# Editing a minibinder against LacA

The target was the putative galactose-6-phosphate isomerase subunit LacA from Selenomonadales.

Target sequence: MKVALAANDAGAELKESIQEYLTGKGYEIEDFSHEDIFTATENVVEAIQKQGITRGIVIDDYGVAPFMIAAKHHGIVCAPTYEDYTSSMTRRHNSTQIITLGAKVTAEDLSCRLAENFVKTEYDGGRHQIRIDMLNREL

Starting minibinder sequence: GINIREFANELLNVFKNDEEMQRIIAFFFESMRREQREHGYSEEILEEIAIEVLRTLYKAAGLSEEDARRLAEKFGLDPDEIF

Predicted starting complex, target first:
Amino acid sequence: MKVALAANDAGAELKESIQEYLTGKGYEIEDFSHEDIFTATENVVEAIQKQGITRGIVIDDYGVAPFMIAAKHHGIVCAPTYEDYTSSMTRRHNSTQIITLGAKVTAEDLSCRLAENFVKTEYDGGRHQIRIDMLNREL
Amino acid sequence: GINIREFANELLNVFKNDEEMQRIIAFFFESMRREQREHGYSEEILEEIAIEVLRTLYKAAGLSEEDARRLAEKFGLDPDEIF
């Protein structure tokens, strides 16, 4: 499975960690990074809409800008990912295509686990139950 | 500190005629309030997130410079970080 991954300069170090972690788990990464977070996010949206990629991860300092940019695209389901993994956000996740991460708000180890759980979730009618259970137990 | 509910309500009023932006703003801040109640962000992080919201809305969603300055002033944020 190929995963679209992007960051601006503020998210670049965390992006490298996530890329190394996911490639070590066997995922193929396509990097859409750009210094301008708007462009980086639009590249990932286009990958989802036009290139057959089903999972995108966009990283900057707080995860705010990529969330708001991606959310304006109709048909794109984007979630901001924070340290608290409430069930209401995860219950809508069964069709989530893009998550956003903030390098200044989420630790490296947690970000890697969030990314893996996001990309490995099986398409079973829109459930994301495994991600919630694993994150709750590991925290 | 910054009152996240009041900040969100001001933004919803600015975008009162933009149904898509109201949905996006409401969803984001509902998520933020849940996280703040359960785990708490420092006041510094909340202020930086609020600045990033204003900057993003100014650059990408039609928030006017006048409204961005008004909201920054009201919530004690540095408007020079928005533009």

Every structure and every effect on binding described here was predicted by computer rather than measured.

## I49→W

The verdict on I49→W was reduced predicted binding compared with the starting design. In helix 3 of the binder, I49 had rested against target Y62, but with tryptophan there, the binder could not be placed reliably. The large, rigid indole probably needed more room than the site offered. The starting sequence remained the working design.

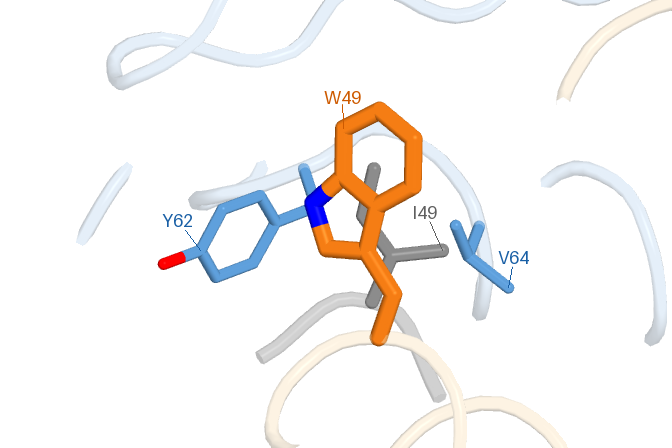
I49→W beside target Y62 and V64, with the old side chain in gray, the new one in orange and target residues in blue. The close-ups each come from a single predicted structure, whose polar contacts are dashed; the text goes by what most predictions agree on, which may be fewer bonds.

## E20→K

As for E20→K, the variant was predicted to bind more tightly. In helix 2, E20 had only grazed target A71, K72 and H74. The lysine lay against target K72 and hydrogen-bonded to its backbone, while binder S31 gained a hydrogen bond to target E83.

Pairing two lysines may look unfavorable, but their long hydrocarbon stems can touch while an amino group donates to a backbone carbonyl. That plausibly explained the gain, and K20 joined the working design.

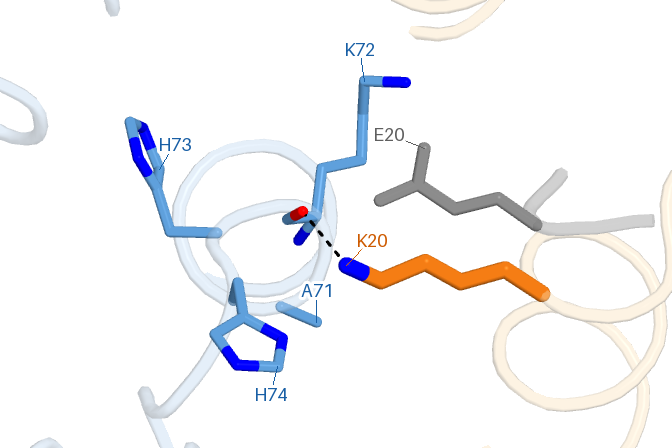
E20→K beside target A71, K72, H73 and H74.

## V53→H/A61→W

Modelling V53→H/A61→W suggested far poorer binding. In helix 3, V53 had nestled against target V64 and M68, and A61 had just brushed target K72. The variant had no dependable placement. A polar ring on a hydrophobic patch could have been responsible, as could the bulky tryptophan, and neither edit was kept.

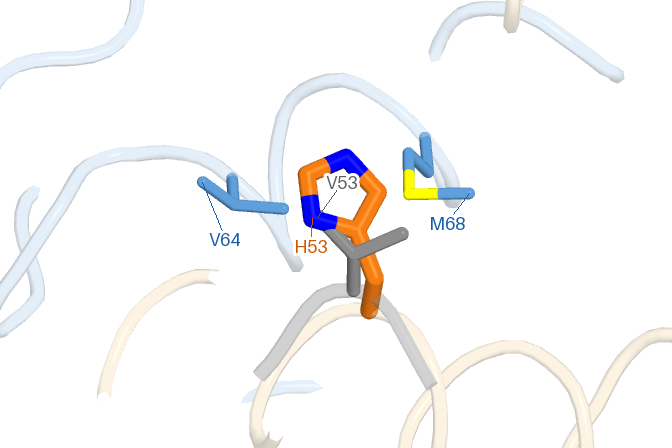
V53→H beside target V64 and M68.

## V53→R

Put simply, V53→R was predicted to make the binder stick far less tightly. Again, no convincing complex emerged. Target V64 and M68 had offered valine a greasy surface, where a long, charged arginine would probably give up water without finding a polar partner. V53 stayed.

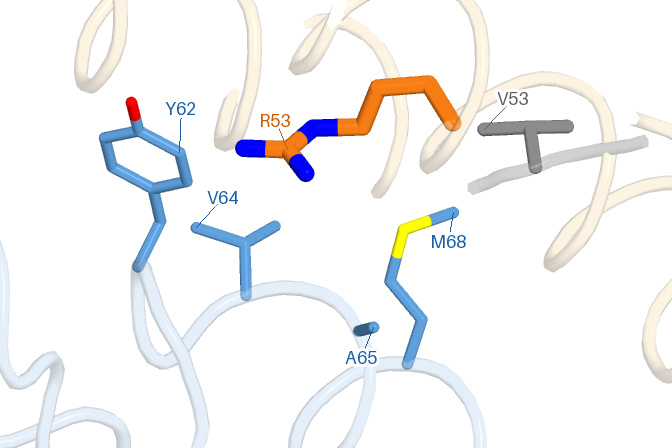
V53→R beside target Y62, V64, A65 and M68.

## I49→Y

Predicted binding, given I49→Y, dropped. Where isoleucine had touched target Y62, tyrosine also reached target V64 and V105, and the backbone of binder A60 gained a hydrogen bond to target K72. These added contacts did not explain the loss. Together with the tryptophan variant, the result suggested that large aromatic rings fitted poorly here, and I49 was retained.

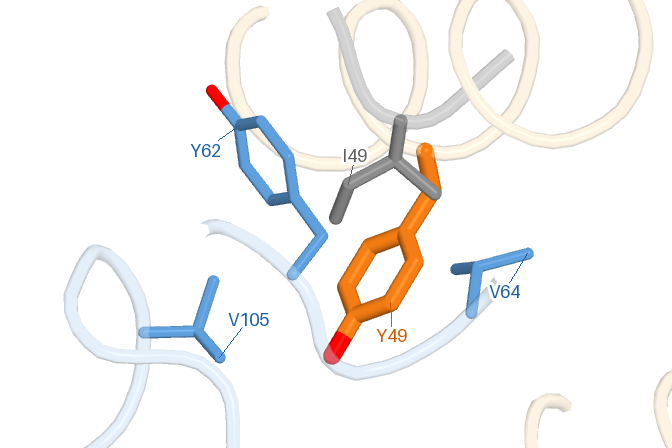
I49→Y beside target Y62, V64 and V105.

## E19→P

For E19→P, the computed verdict was improved binding. Neither residue made a lasting contact with the target, so the interface offered no direct explanation. Position 19 lay early in helix 2, and proline's restricted backbone can suit a helix's first turn, so the effect may have been on the binder's own shape. P19 was carried forward.

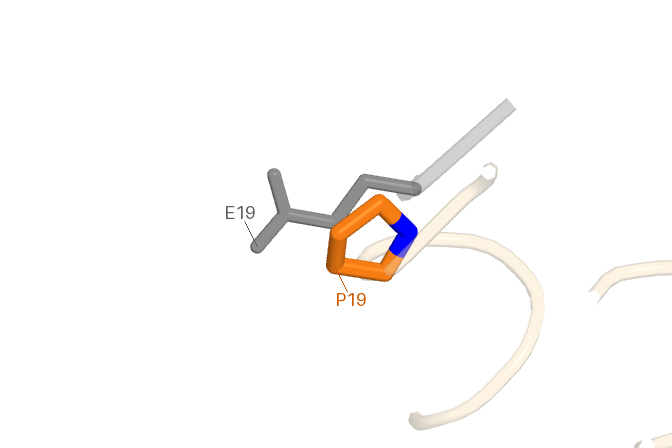
E19→P, with no target residue close enough to be drawn.

## K20→F

With K20→F, the binder was expected to hold the target far more loosely. Phenylalanine still leaned on target K72, but lysine's hydrogen bond to that residue's backbone disappeared and the binder shifted position. Neither phenylalanine nor the original glutamate could ordinarily donate such a bond from its side chain, which supported the idea that a donor mattered here. K20 stayed.

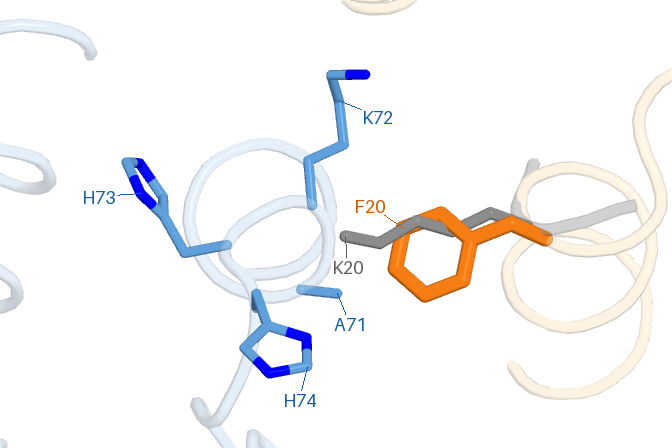
K20→F beside target A71, K72, H73 and H74.

## S31→H/A60→V

The prediction for S31→H/A60→V suggested better binding. In helix 2, histidine settled against target P80, which serine had scarcely reached. In helix 3, A60 had touched target F38, whereas V60 met target K72. The binder shifted, and its E35 lost contact with target Y82.

Either larger side chain may have filled spare space, but their contributions could not be separated. Both entered the working design.

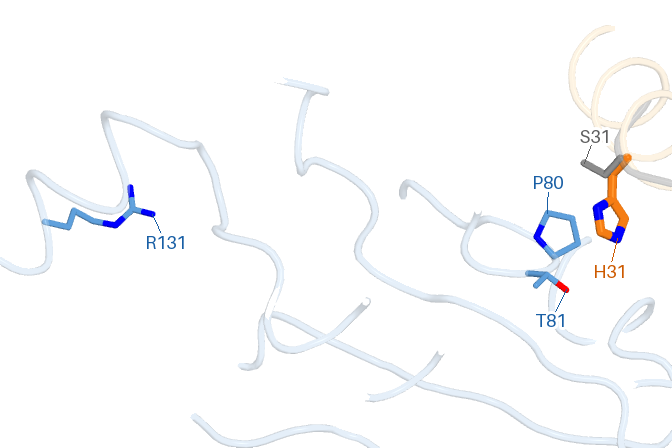
S31→H beside target P80, T81 and R131.

## E35→A

In short, E35→A made the modelled binder stick far more tightly. By this stage E35, in helix 2, had no stable partner, whereas alanine sat against target Y82. Along the same helix, binder F28, H31 and M32 gained contacts with target P80, T86 and Y82, respectively. Binder Y41 lost touch with target V105, and binder V53 with target M68.

A small, helix-favoring residue probably let helix 2 sit closer, and removing a negative charge near target E83 may also have helped. A35 was kept.

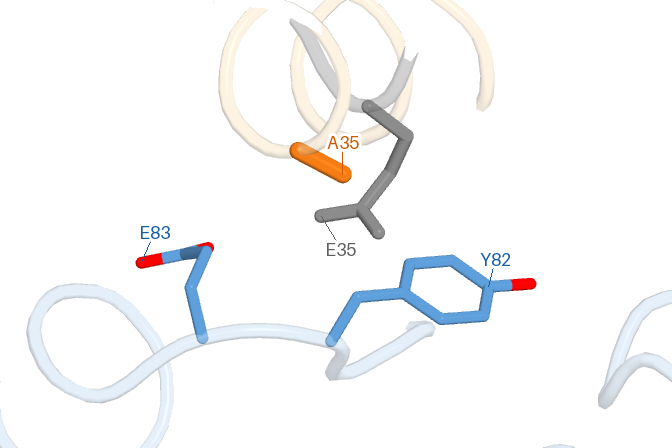
E35→A beside target Y82 and E83.

## F27→Q

Computed binding stayed about level with F27→Q. In helix 2, F27 had covered target F67, A79 and P80. Glutamine kept the first contact and hydrogen-bonded to the backbone of target C78, perhaps offsetting the lost hydrophobic packing. The working design retained F27.

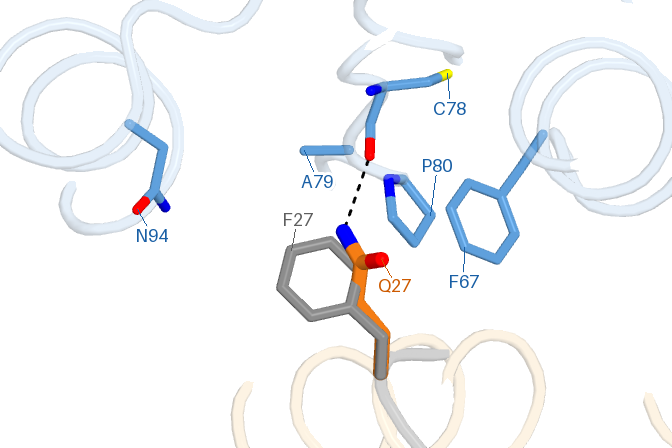
F27→Q beside target F67, C78, A79, P80 and N94.

## F27→V/I45→L

The verdict on F27→V/I45→L was essentially unchanged predicted binding. Valine reached target F67 but no longer A79 or P80. In helix 3, leucine kept I45's contact with target V105 and added target Y62, which binder I49 ceased to touch. Gains and losses may have cancelled, or both edits may have mattered little. Neither was adopted.

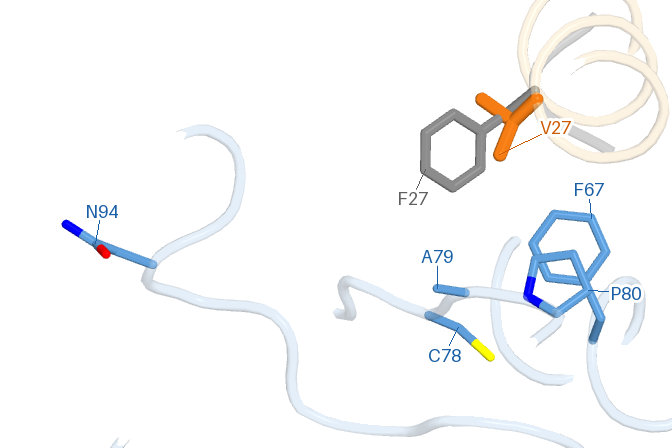
F27→V beside target F67, C78, A79, P80 and N94.

## E52→A

As for E52→A, the variant was predicted to bind much like the working design. In helix 3, E52 had lain against target Y62 and V64, close to the like charges of target D60 and D61. Alanine preserved the packing and removed the charge. The apparent repulsion had perhaps cost little, since water can screen exposed charges. E52 remained.

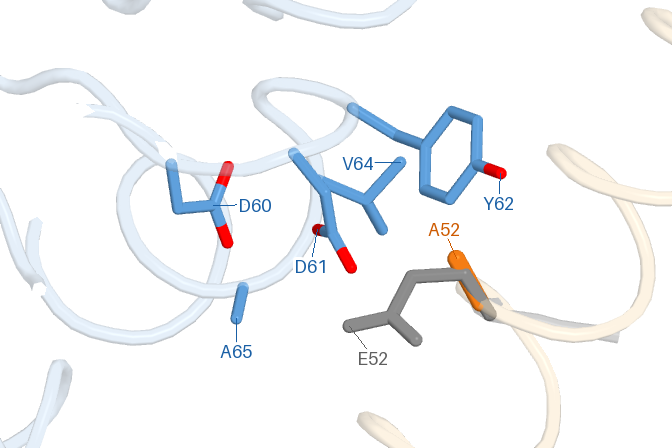
E52→A beside target D60, D61, Y62, V64 and A65.

## E48→K

Modelling E48→K suggested little change in binding. Both glutamate and lysine rested on target Y62 from helix 3. Tolerance of a charge reversal implied that this contact relied more on the side chain's hydrocarbon stem than on its tip. The edit was not carried forward.

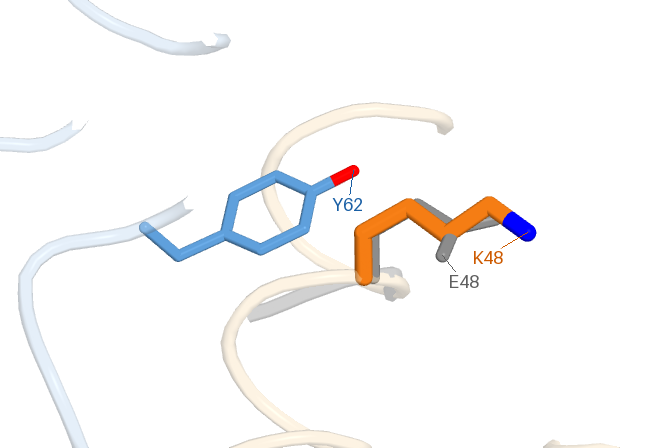
E48→K beside target Y62.

## F27→Y/A61→I

Put simply, F27→Y/A61→I was predicted to leave the binder sticking about as before. Tyrosine kept contact with target F67 and A79, lost target P80 and hydrogen-bonded to target N94. Isoleucine pressed against target K72, which alanine had only skimmed. Elsewhere, binder V60 gained target I69, while binder F28 lost target M68. The exchanges may have balanced out, and neither edit was kept.

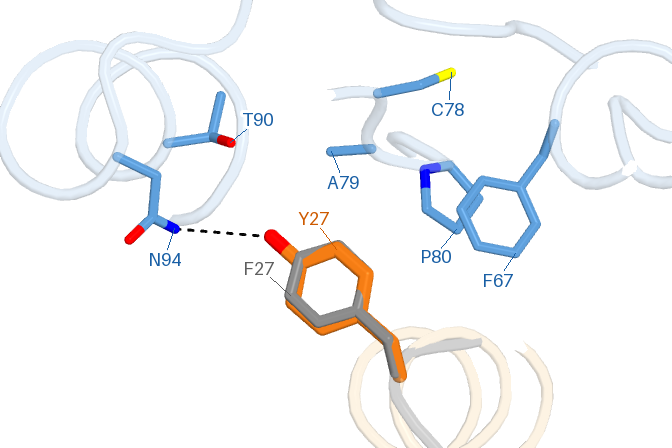
F27→Y beside target F67, C78, A79, P80, T90 and N94.

## R34→M

Expected binding, given R34→M, held roughly steady. In helix 2, R34 had lain along target E83 and Y85. Methionine touched target Y85 and T86, and binder H31 gained a hydrogen bond to target T90. The positive charge seemed dispensable despite its acidic neighbor, but the working design kept R34.

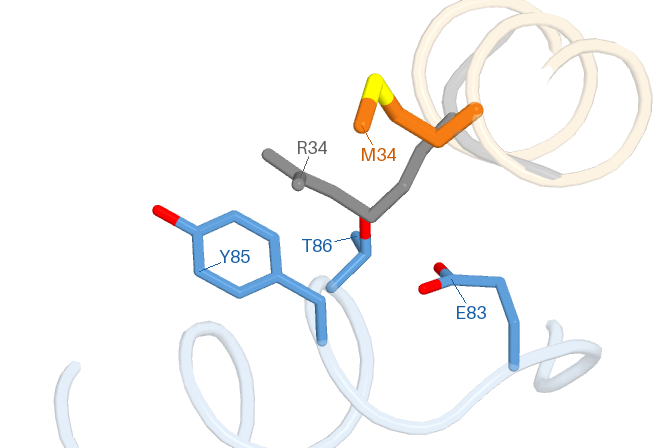
R34→M beside target E83, Y85 and T86.

## R34→A

For R34→A, the computed verdict was largely unchanged binding. Alanine kept arginine's contact with target E83 and exchanged target Y85 for T86. Binder F27 and H31 both reached target T90, the latter with a hydrogen bond. Length thus appeared no more essential here than charge, and the edit was not adopted.

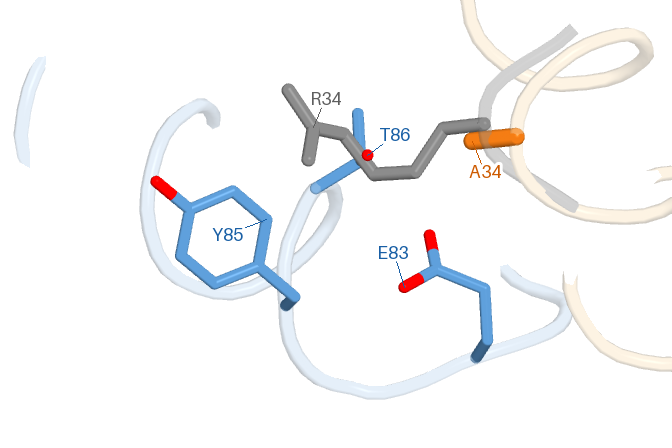
R34→A beside target E83, Y85 and T86.

## The final design

The best design overall carried E19→P/E20→K/S31→H/E35→A/A60→V. It had a confidently modelled interface and was predicted to bind far better than the start.

Final sequence: GINIREFANELLNVFKNDPKMQRIIAFFFEHMRRAQREHGYSEEILEEIAIEVLRTLYKVAGLSEEDARRLAEKFGLDPDEIF

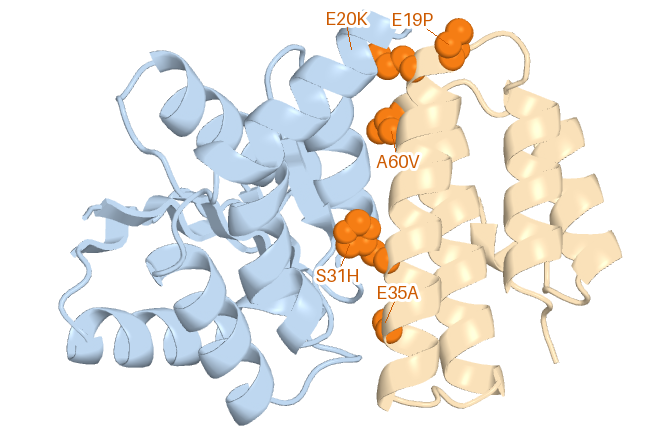
The final complex, with the target in pale blue, the binder in pale orange and side chains that differ from the start as orange spheres.

## What this target wants from a binder

The predictions favored two helices presenting a mostly hydrophobic face. Binder I24, F28, V53, T56 and L57 covered the target patch formed by V64, A65, F67, M68 and A71, while binder I49 met target Y62. Of these binder positions, only 49 and 53 were edited, and compact aliphatic side chains fared best at both.

Around that core, the predictions favored lysine at binder position 20, donating a hydrogen bond to the backbone of target K72, and a small alanine at 35 against target Y82. Binder H31 and V60 were favored as a pair, and P19 without any steady contact. Binder positions 27, 34, 48 and 52 accepted quite different side chains with little predicted effect.

The changes to avoid in the binder, by these predictions, were large aromatics at 49, arginine at 53, histidine at 53 combined with tryptophan at 61, and phenylalanine in place of the donor at 20.